The starting design was a 65-residue minibinder that laid two helices against a bacterial DUF302 domain-containing protein, covering a largely helical patch and the loop residues beside it. All structures and binding outcomes described here were computed, and none was measured.

Target sequence: MTYHFSKTVELPFDAAVAATIAALKHHGFGVLTQIDVKDTLNKKLGADFRPYLILGACNPKLAHEALTLEDKIGTMLPCNVVIQQHDGGKVEISAVDPVASMAAVENPKLGTVAGQVRELLKQVVADIA

Starting binder sequence: SVRRRWVNRGLSRLKRILIKHEHKITDDEFHNLFKEYVRKIRQAESEREAKRILDDLDRELAKLQ

Structure prediction before any mutation:
Amino acid sequence: MTYHFSKTVELPFDAAVAATIAALKHHGFGVLTQIDVKDTLNKKLGADFRPYLILGACNPKLAHEALTLEDKIGTMLPCNVVIQQHDGGKVEISAVDPVASMAAVENPKLGTVAGQVRELLKQVVADIA
Amino acid sequence: SVRRRWVNRGLSRLKRILIKHEHKITDDEFHNLFKEYVRKIRQAESEREAKRILDDLDRELAKLQ
Repeated sequence: MTYHFSKTVELPFDAAVAATIAALKHHGFGVLTQIDVKDTLNKKLGADFRPYLILGACNPKLAHEALTLEDKIGTMLPCNVVIQQHDGGKVEISAVDPVASMAAVENPKLGTVAGQVRELLKQVVADIA
Repeated sequence: SVRRRWVNRGLSRLKRILIKHEHKITDDEFHNLFKEYVRKIRQAESEREAKRILDDLDRELAKLQ
């Protein structure tokens, strides 16, 4: 079992980012954070890294429930969605599987919430144009 | 290829059109229009047809309040 749901899309990178944000919003996720890894590694290290963007996605109702059930769960939030352009130009989108990422959290009450977020993120990835 | 290049230009333009008018449409409409017009641009037989499809979309969205 892997820790992500991934899809290669035939979109230019800028369109893939917009399409991902649109699919997230359609499925009840807002985008709370955005980390431009290429820009960051260039500025901090002078590295020439590939386009790589990390979006922090949040469904407010499910995040509120998770935080109520496990007060330190914010260390695993928000749910990250990665958009990257590989050498050769292929654009890939990867959403975290929160059931896998929270495997170390021994709180049975989280199982239902993590499963609900997992199914929504599967749908997001499948629904990206 | 020549086709791949103008299809990609069309898809980037599609993104710009939808963002330009995003305040006039719901998030669901945005998402559904994005999916619909990606399909239309990929199925266009020429760059001229792709441009016409995008011009028509831009004009229709411009009519919205």

On the binder's first helix, Asn8 and Leu11 rested against target Pro12, while Ser12 and Lys15 made polar contacts with target Asp14. On its second helix, Phe30, His31 and Phe34 covered an alanine-rich face formed by target Ala15, Ala18, Ala19, Ala22 and Ala23. Binder Asp27 and Asp28 flanked this patch at one end, and Lys35, Val38 and Arg42 at the other.

## Variant 1: L11F

The mutation L11F made the modelled interaction much stronger. Like the leucine before it, binder Phe11 packed against Leu11 and Pro12 in a target loop, although binder Arg42 stopped packing against target Glu10. A broad aromatic ring probably covered the nonpolar loop surface more fully, and proline is a common partner for such rings. This variant became the parent sequence.

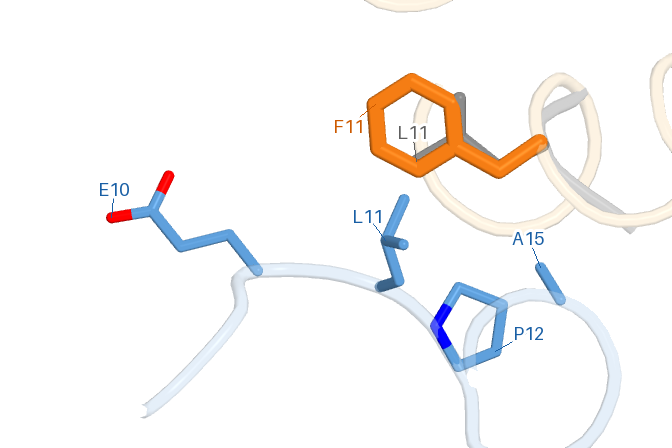
L11F is shown beside target Glu10, Leu11, Pro12 and Ala15, with the old side chain gray, the new one orange and target residues blue. Only one of the repeated predictions is pictured each time, with dashes for its possible hydrogen bonds; some don't hold up in repeat predictions, and the text doesn't count them.

## Variant 2: S12V, F30Q, F34I

Together, S12V, F30Q and F34I greatly weakened the modelled interaction, and the parent sequence was kept. No reliable binding arrangement emerged. Valine lacks the hydroxyl that binder Ser12 could offer target Asp14, and the other mutations removed two rings from the target's alanine face. Any of these losses could have mattered.

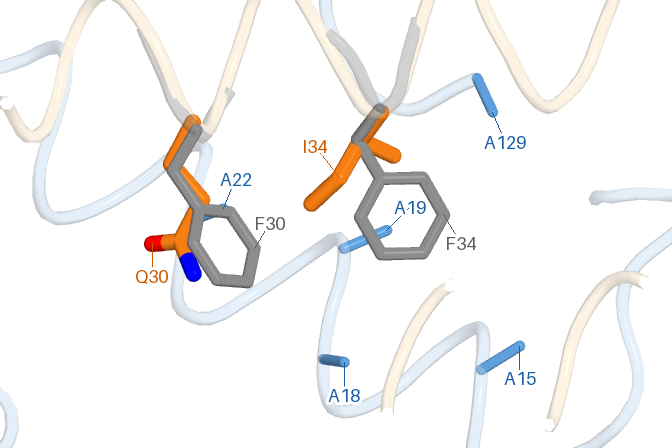
F34I and F30Q are shown with target Ala15, Ala18, Ala19 and Ala22.

## Variant 3: K15E, D27E, F34L

With K15E, D27E and F34L, the modelled interaction became much weaker, and the binder's placement was uncertain. Binder Glu15 may have repelled target Asp14, the lysine's former salt-bridge partner. The variant also lengthened the acid beside target Lys25 and shrank binder residue 34, so the cause could not be isolated.

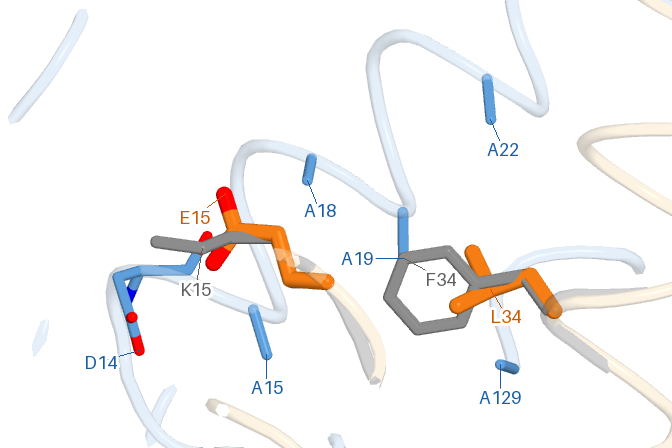
K15E and F34L are laid onto the parent's pose near target Asp14, Ala15, Ala18 and Ala19.

## Variant 4: K15Q, K35N, V38I

Combining K15Q, K35N and V38I weakened the modelled interaction sharply and left no dependable pose. The two binder lysines had formed salt bridges with target Asp14 and Asp127, which neutral amides cannot do. Isoleucine also added bulk where binder Val38 had met target Leu11 and Ala129, so crowding was another possible cause.

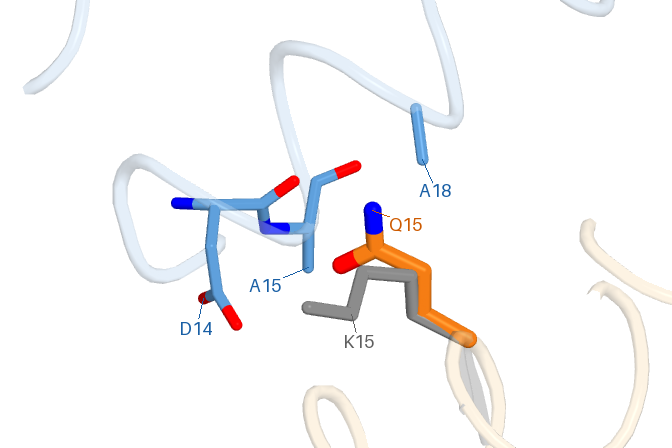
K15Q is laid onto the parent's pose beside target Asp14, Ala15 and Ala18.

## Variant 5: F11H

F11H alone gave a far weaker modelled interaction, with no well-defined complex. Histidine kept a ring at binder position 11, but a smaller and more polar one. This suggested that target Leu11 and Pro12 favored a hydrophobic partner, and that a flat shape was not enough.

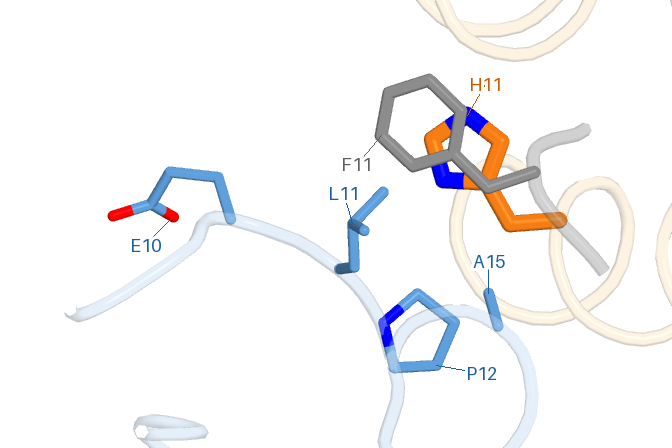
F11H is shown with target Glu10, Leu11, Pro12 and Ala15.

## Variant 6: F11A, H31F, N32F

The mutations F11A, H31F and N32F left the modelled interaction much weaker, and the new contacts could not be assigned. Binder His31 had lain within the interface, whereas Asn32 had only grazed target His26. Losing the binder's Phe11 ring was a plausible cause, and it could have masked any effect of the two new phenylalanines.

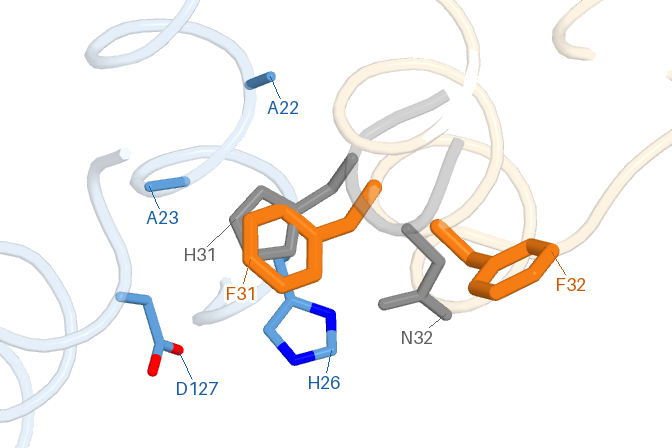
H31F and N32F are shown with target Ala22, Ala23, His26 and Asp127.

## Variant 7: D27Q, H31R, F34H

When D27Q, H31R and F34H were introduced, the modelled interaction weakened greatly and the pose became unreliable. The binder lost a negative charge beside target Lys25 and gained a charged arginine and a polar histidine at positions facing the target's alanines. Alanine methyl groups offer no hydrogen bonds, so burying such residues was probably costly.

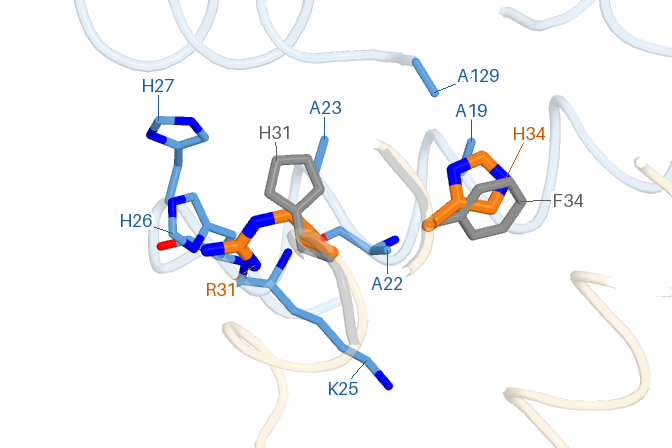
H31R and F34H are laid onto the parent's pose near target Ala19, Ala22, Ala23 and His26.

## Variant 8: F11S, D28N, K35F

The variant carrying F11S, D28N and K35F had a much weaker modelled interaction and could not be placed with confidence. Small, polar serine probably suited the target loop poorly. However, the binder's hydrogen-bonding partner for target His26 also changed, and its charge beside target Asp127 was removed.

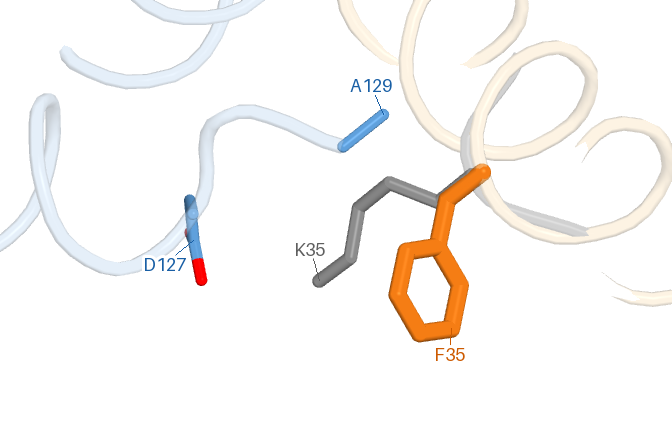
K35F is laid onto the parent's pose beside target Asp127 and Ala129.

## Variant 9: I19Q

I19Q left the modelled interaction essentially unchanged. Binder Ile19 had made no consistent contact with the target, and glutamine only brushed target Ala18. The position seemed too peripheral for this exchange to matter, and the parent sequence still carried only L11F.

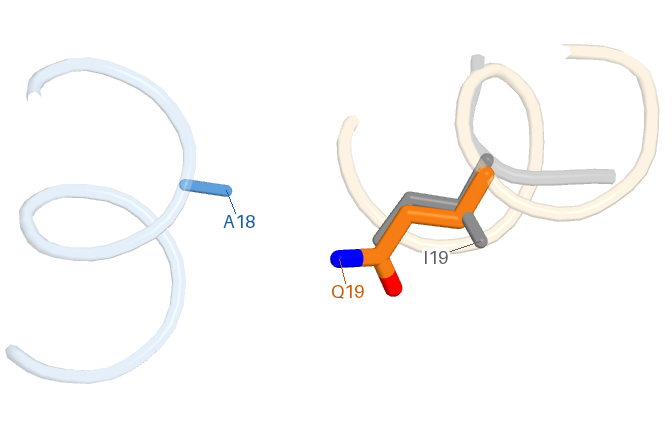
I19Q is shown beside target Ala18.

## Variant 10: D27Y, D28E, K35N

D27Y, D28E and K35N together produced a far weaker modelled interaction, without a trustworthy pose. The original binder residues had met target Lys25, His26 and Asp127, respectively. Altered charge or reach at these polar contacts may have been responsible, since the hydrophobic residues were all retained.

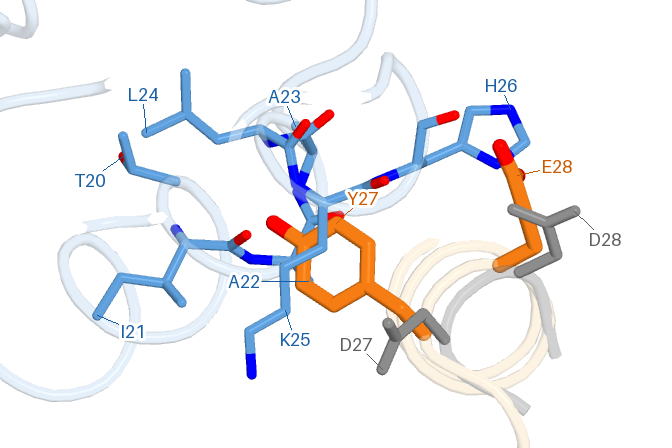
D27Y and D28E are laid onto the parent's pose near target Ala22, Lys25 and His26.

## Variant 11: N8L, S12N, F34N

After N8L, S12N and F34N, the modelled interaction was much weaker and its geometry unresolved. Replacing binder Phe34 with a small amide probably left target Ala15, Ala18 and Ala19 poorly covered. The accompanying changes beside target Pro12 and Asp14 may also have contributed.

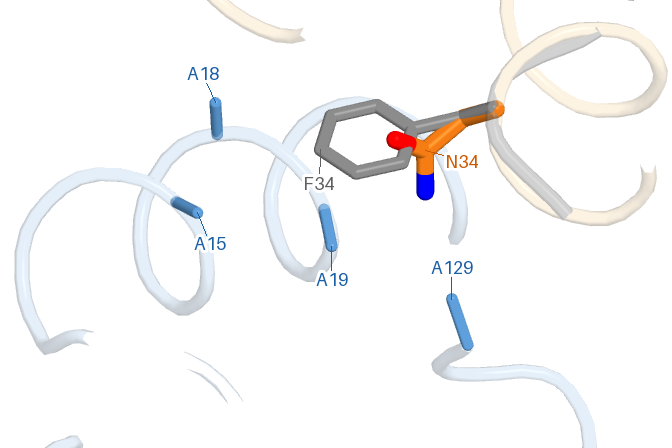
F34N is shown with target Ala15, Ala18, Ala19 and Ala129.

## Variant 12: F11L, F34I, K35R

The chemically conservative set F11L, F34I and K35R greatly weakened the modelled interaction, and no convincing pose remained. Restoring binder Leu11 reversed the earlier favorable mutation. In addition, branched isoleucine may have covered the target's alanines less well than a flat ring, while arginine changed the shape of the charged group facing target Asp127.

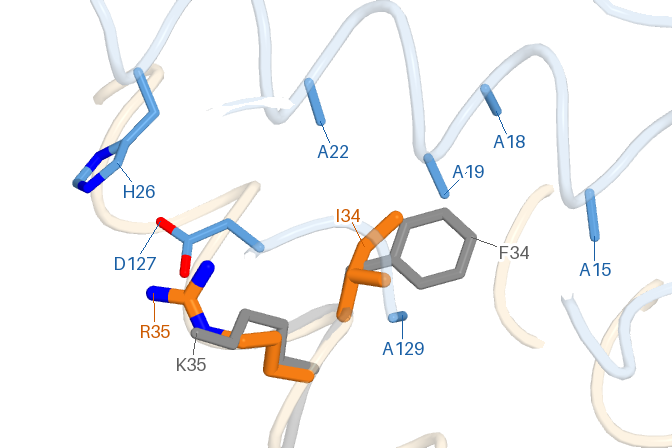
F34I and K35R are laid onto the parent's pose near target Ala15, Ala18, Ala19 and Asp127.

## Variant 13: K15R

With K15R, the modelled interaction stayed about the same, and the parent sequence was retained. Binder Arg15 still lay against target Asp14, Ala15 and Ala18, but the salt bridge disappeared, as did the packing of binder Asp28 against target His26. That salt bridge therefore appeared to contribute little overall.

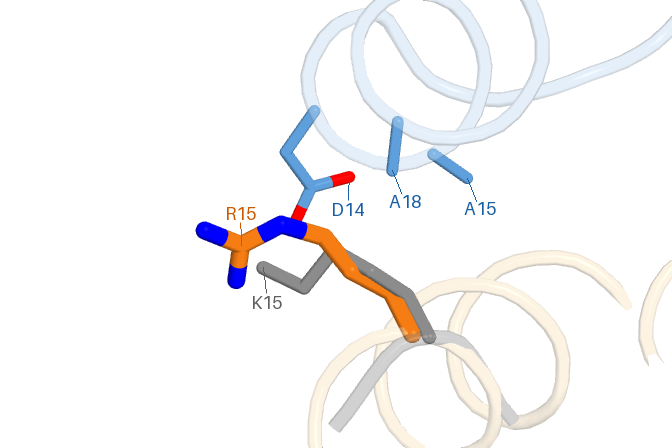
K15R is shown with target Asp14, Ala15 and Ala18.

## Variant 14: I19Q, H31F, E45K

Together, I19Q, H31F and E45K strengthened the modelled interaction, and all three entered the parent sequence. Binder Phe31 kept the histidine's contacts with target Ala22, Ala23, His26 and Asp127. Binder Gln19 only skimmed target Ala18, and position 45, in a binder loop, made no lasting contact before or after. Elsewhere, binder Arg42 gained a hydrogen bond to the backbone of target Ala129, and binder Asp28 ceased packing against target His26.

A more hydrophobic ring over the alanines was the likeliest explanation, particularly as I19Q alone had been neutral. H31F was not tested alone, however, so the gain belonged to the combination.

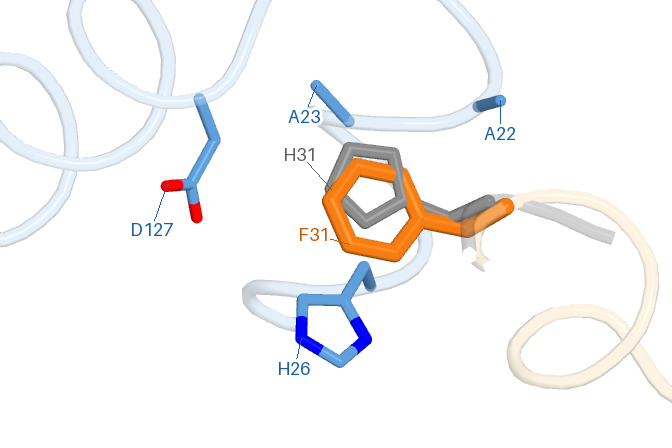
H31F is shown with target Ala22, Ala23, His26 and Asp127.

## Variant 15: K15A

K15A made the modelled interaction stronger and was carried into the parent sequence. Binder Ala15 gave up the salt bridge to target Asp14 and only lightly touched target Ala15 and Ala18, while binder Val38 lost contact with target Leu11. These losses did not explain the gain. Possibly alanine favored the binder's helix, or avoided the cost of immobilizing a long, charged side chain.

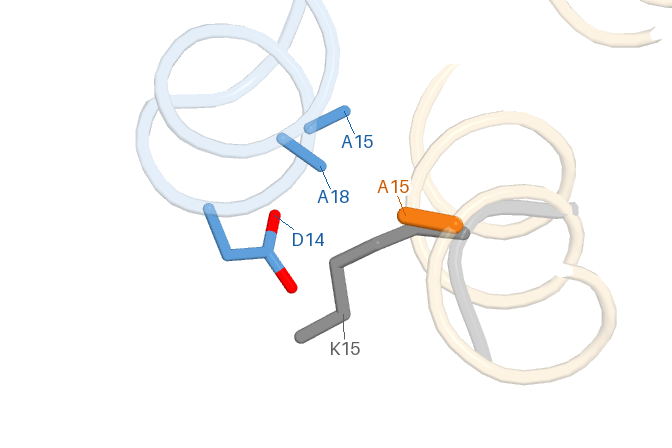
K15A is shown with target Asp14, Ala15 and Ala18.

## Variant 16: R42I

R42I weakened the modelled interaction and was not kept. Binder Arg42 had formed a hydrogen bond to the backbone of target Glu10, whereas isoleucine found no stable contact. Binder Val38 also lost its packing against target Ala129, suggesting that the arginine helped hold this end of the helix in place.

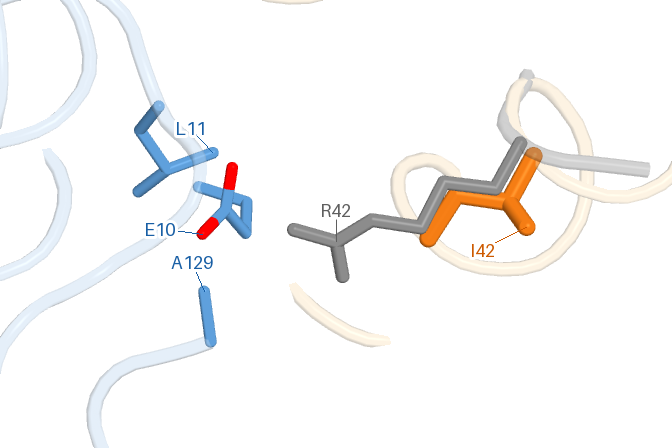
R42I is shown with target Glu10, Leu11 and Ala129.

## The final design and the target's preferences

The best design was variant 15, carrying L11F, K15A, I19Q, H31F and E45K. Its modelled interaction was much stronger than that of the starting design, and its interface was predicted with confidence.

Final binder sequence: SVRRRWVNRGFSRLARILQKHEHKITDDEFFNLFKEYVRKIRQAKSEREAKRILDDLDRELAKLQ

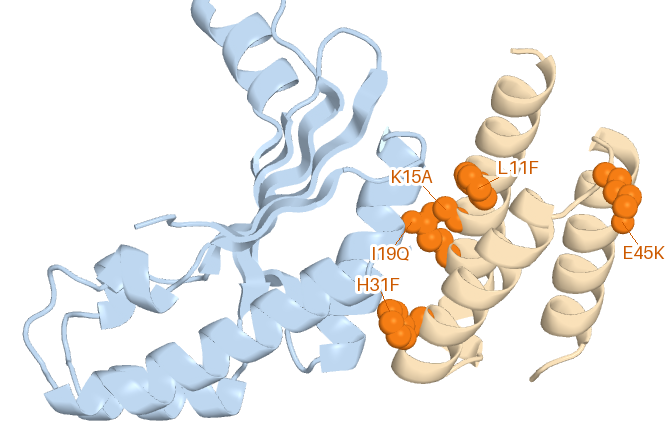
The final complex is shown with the target pale blue, the binder pale orange and side chains that differ from the start as orange spheres.

The predictions favored hydrophobic aromatic rings at the heart of the interface: binder Phe11 against target Leu11 and Pro12, and binder Phe30, Phe31 and Phe34 across the target's alanine face. The evidence was clearest at position 11, because the other three changed only in combinations. Binder Asn8, Asp27 and Val38 added packing against target Pro12, Lys25 and Ala129, respectively.

Around these rings, the favored design kept hydrogen bonds from binder Ser12 to target Asp14, binder Asp28 to target His26, and binder Arg42 to the backbone of target Glu10. Salt bridges seemed less important, as alanine was preferred at binder position 15, and binder Lys35, though retained, was no longer among the final contacts.

On the binder, the predictions argued against a polar residue at position 11 and against trading Arg42 for a shorter, nonpolar side chain. With less certainty about the individual causes, they also disfavored replacing Phe34 or changing Asp27, Asp28 and Lys35 together.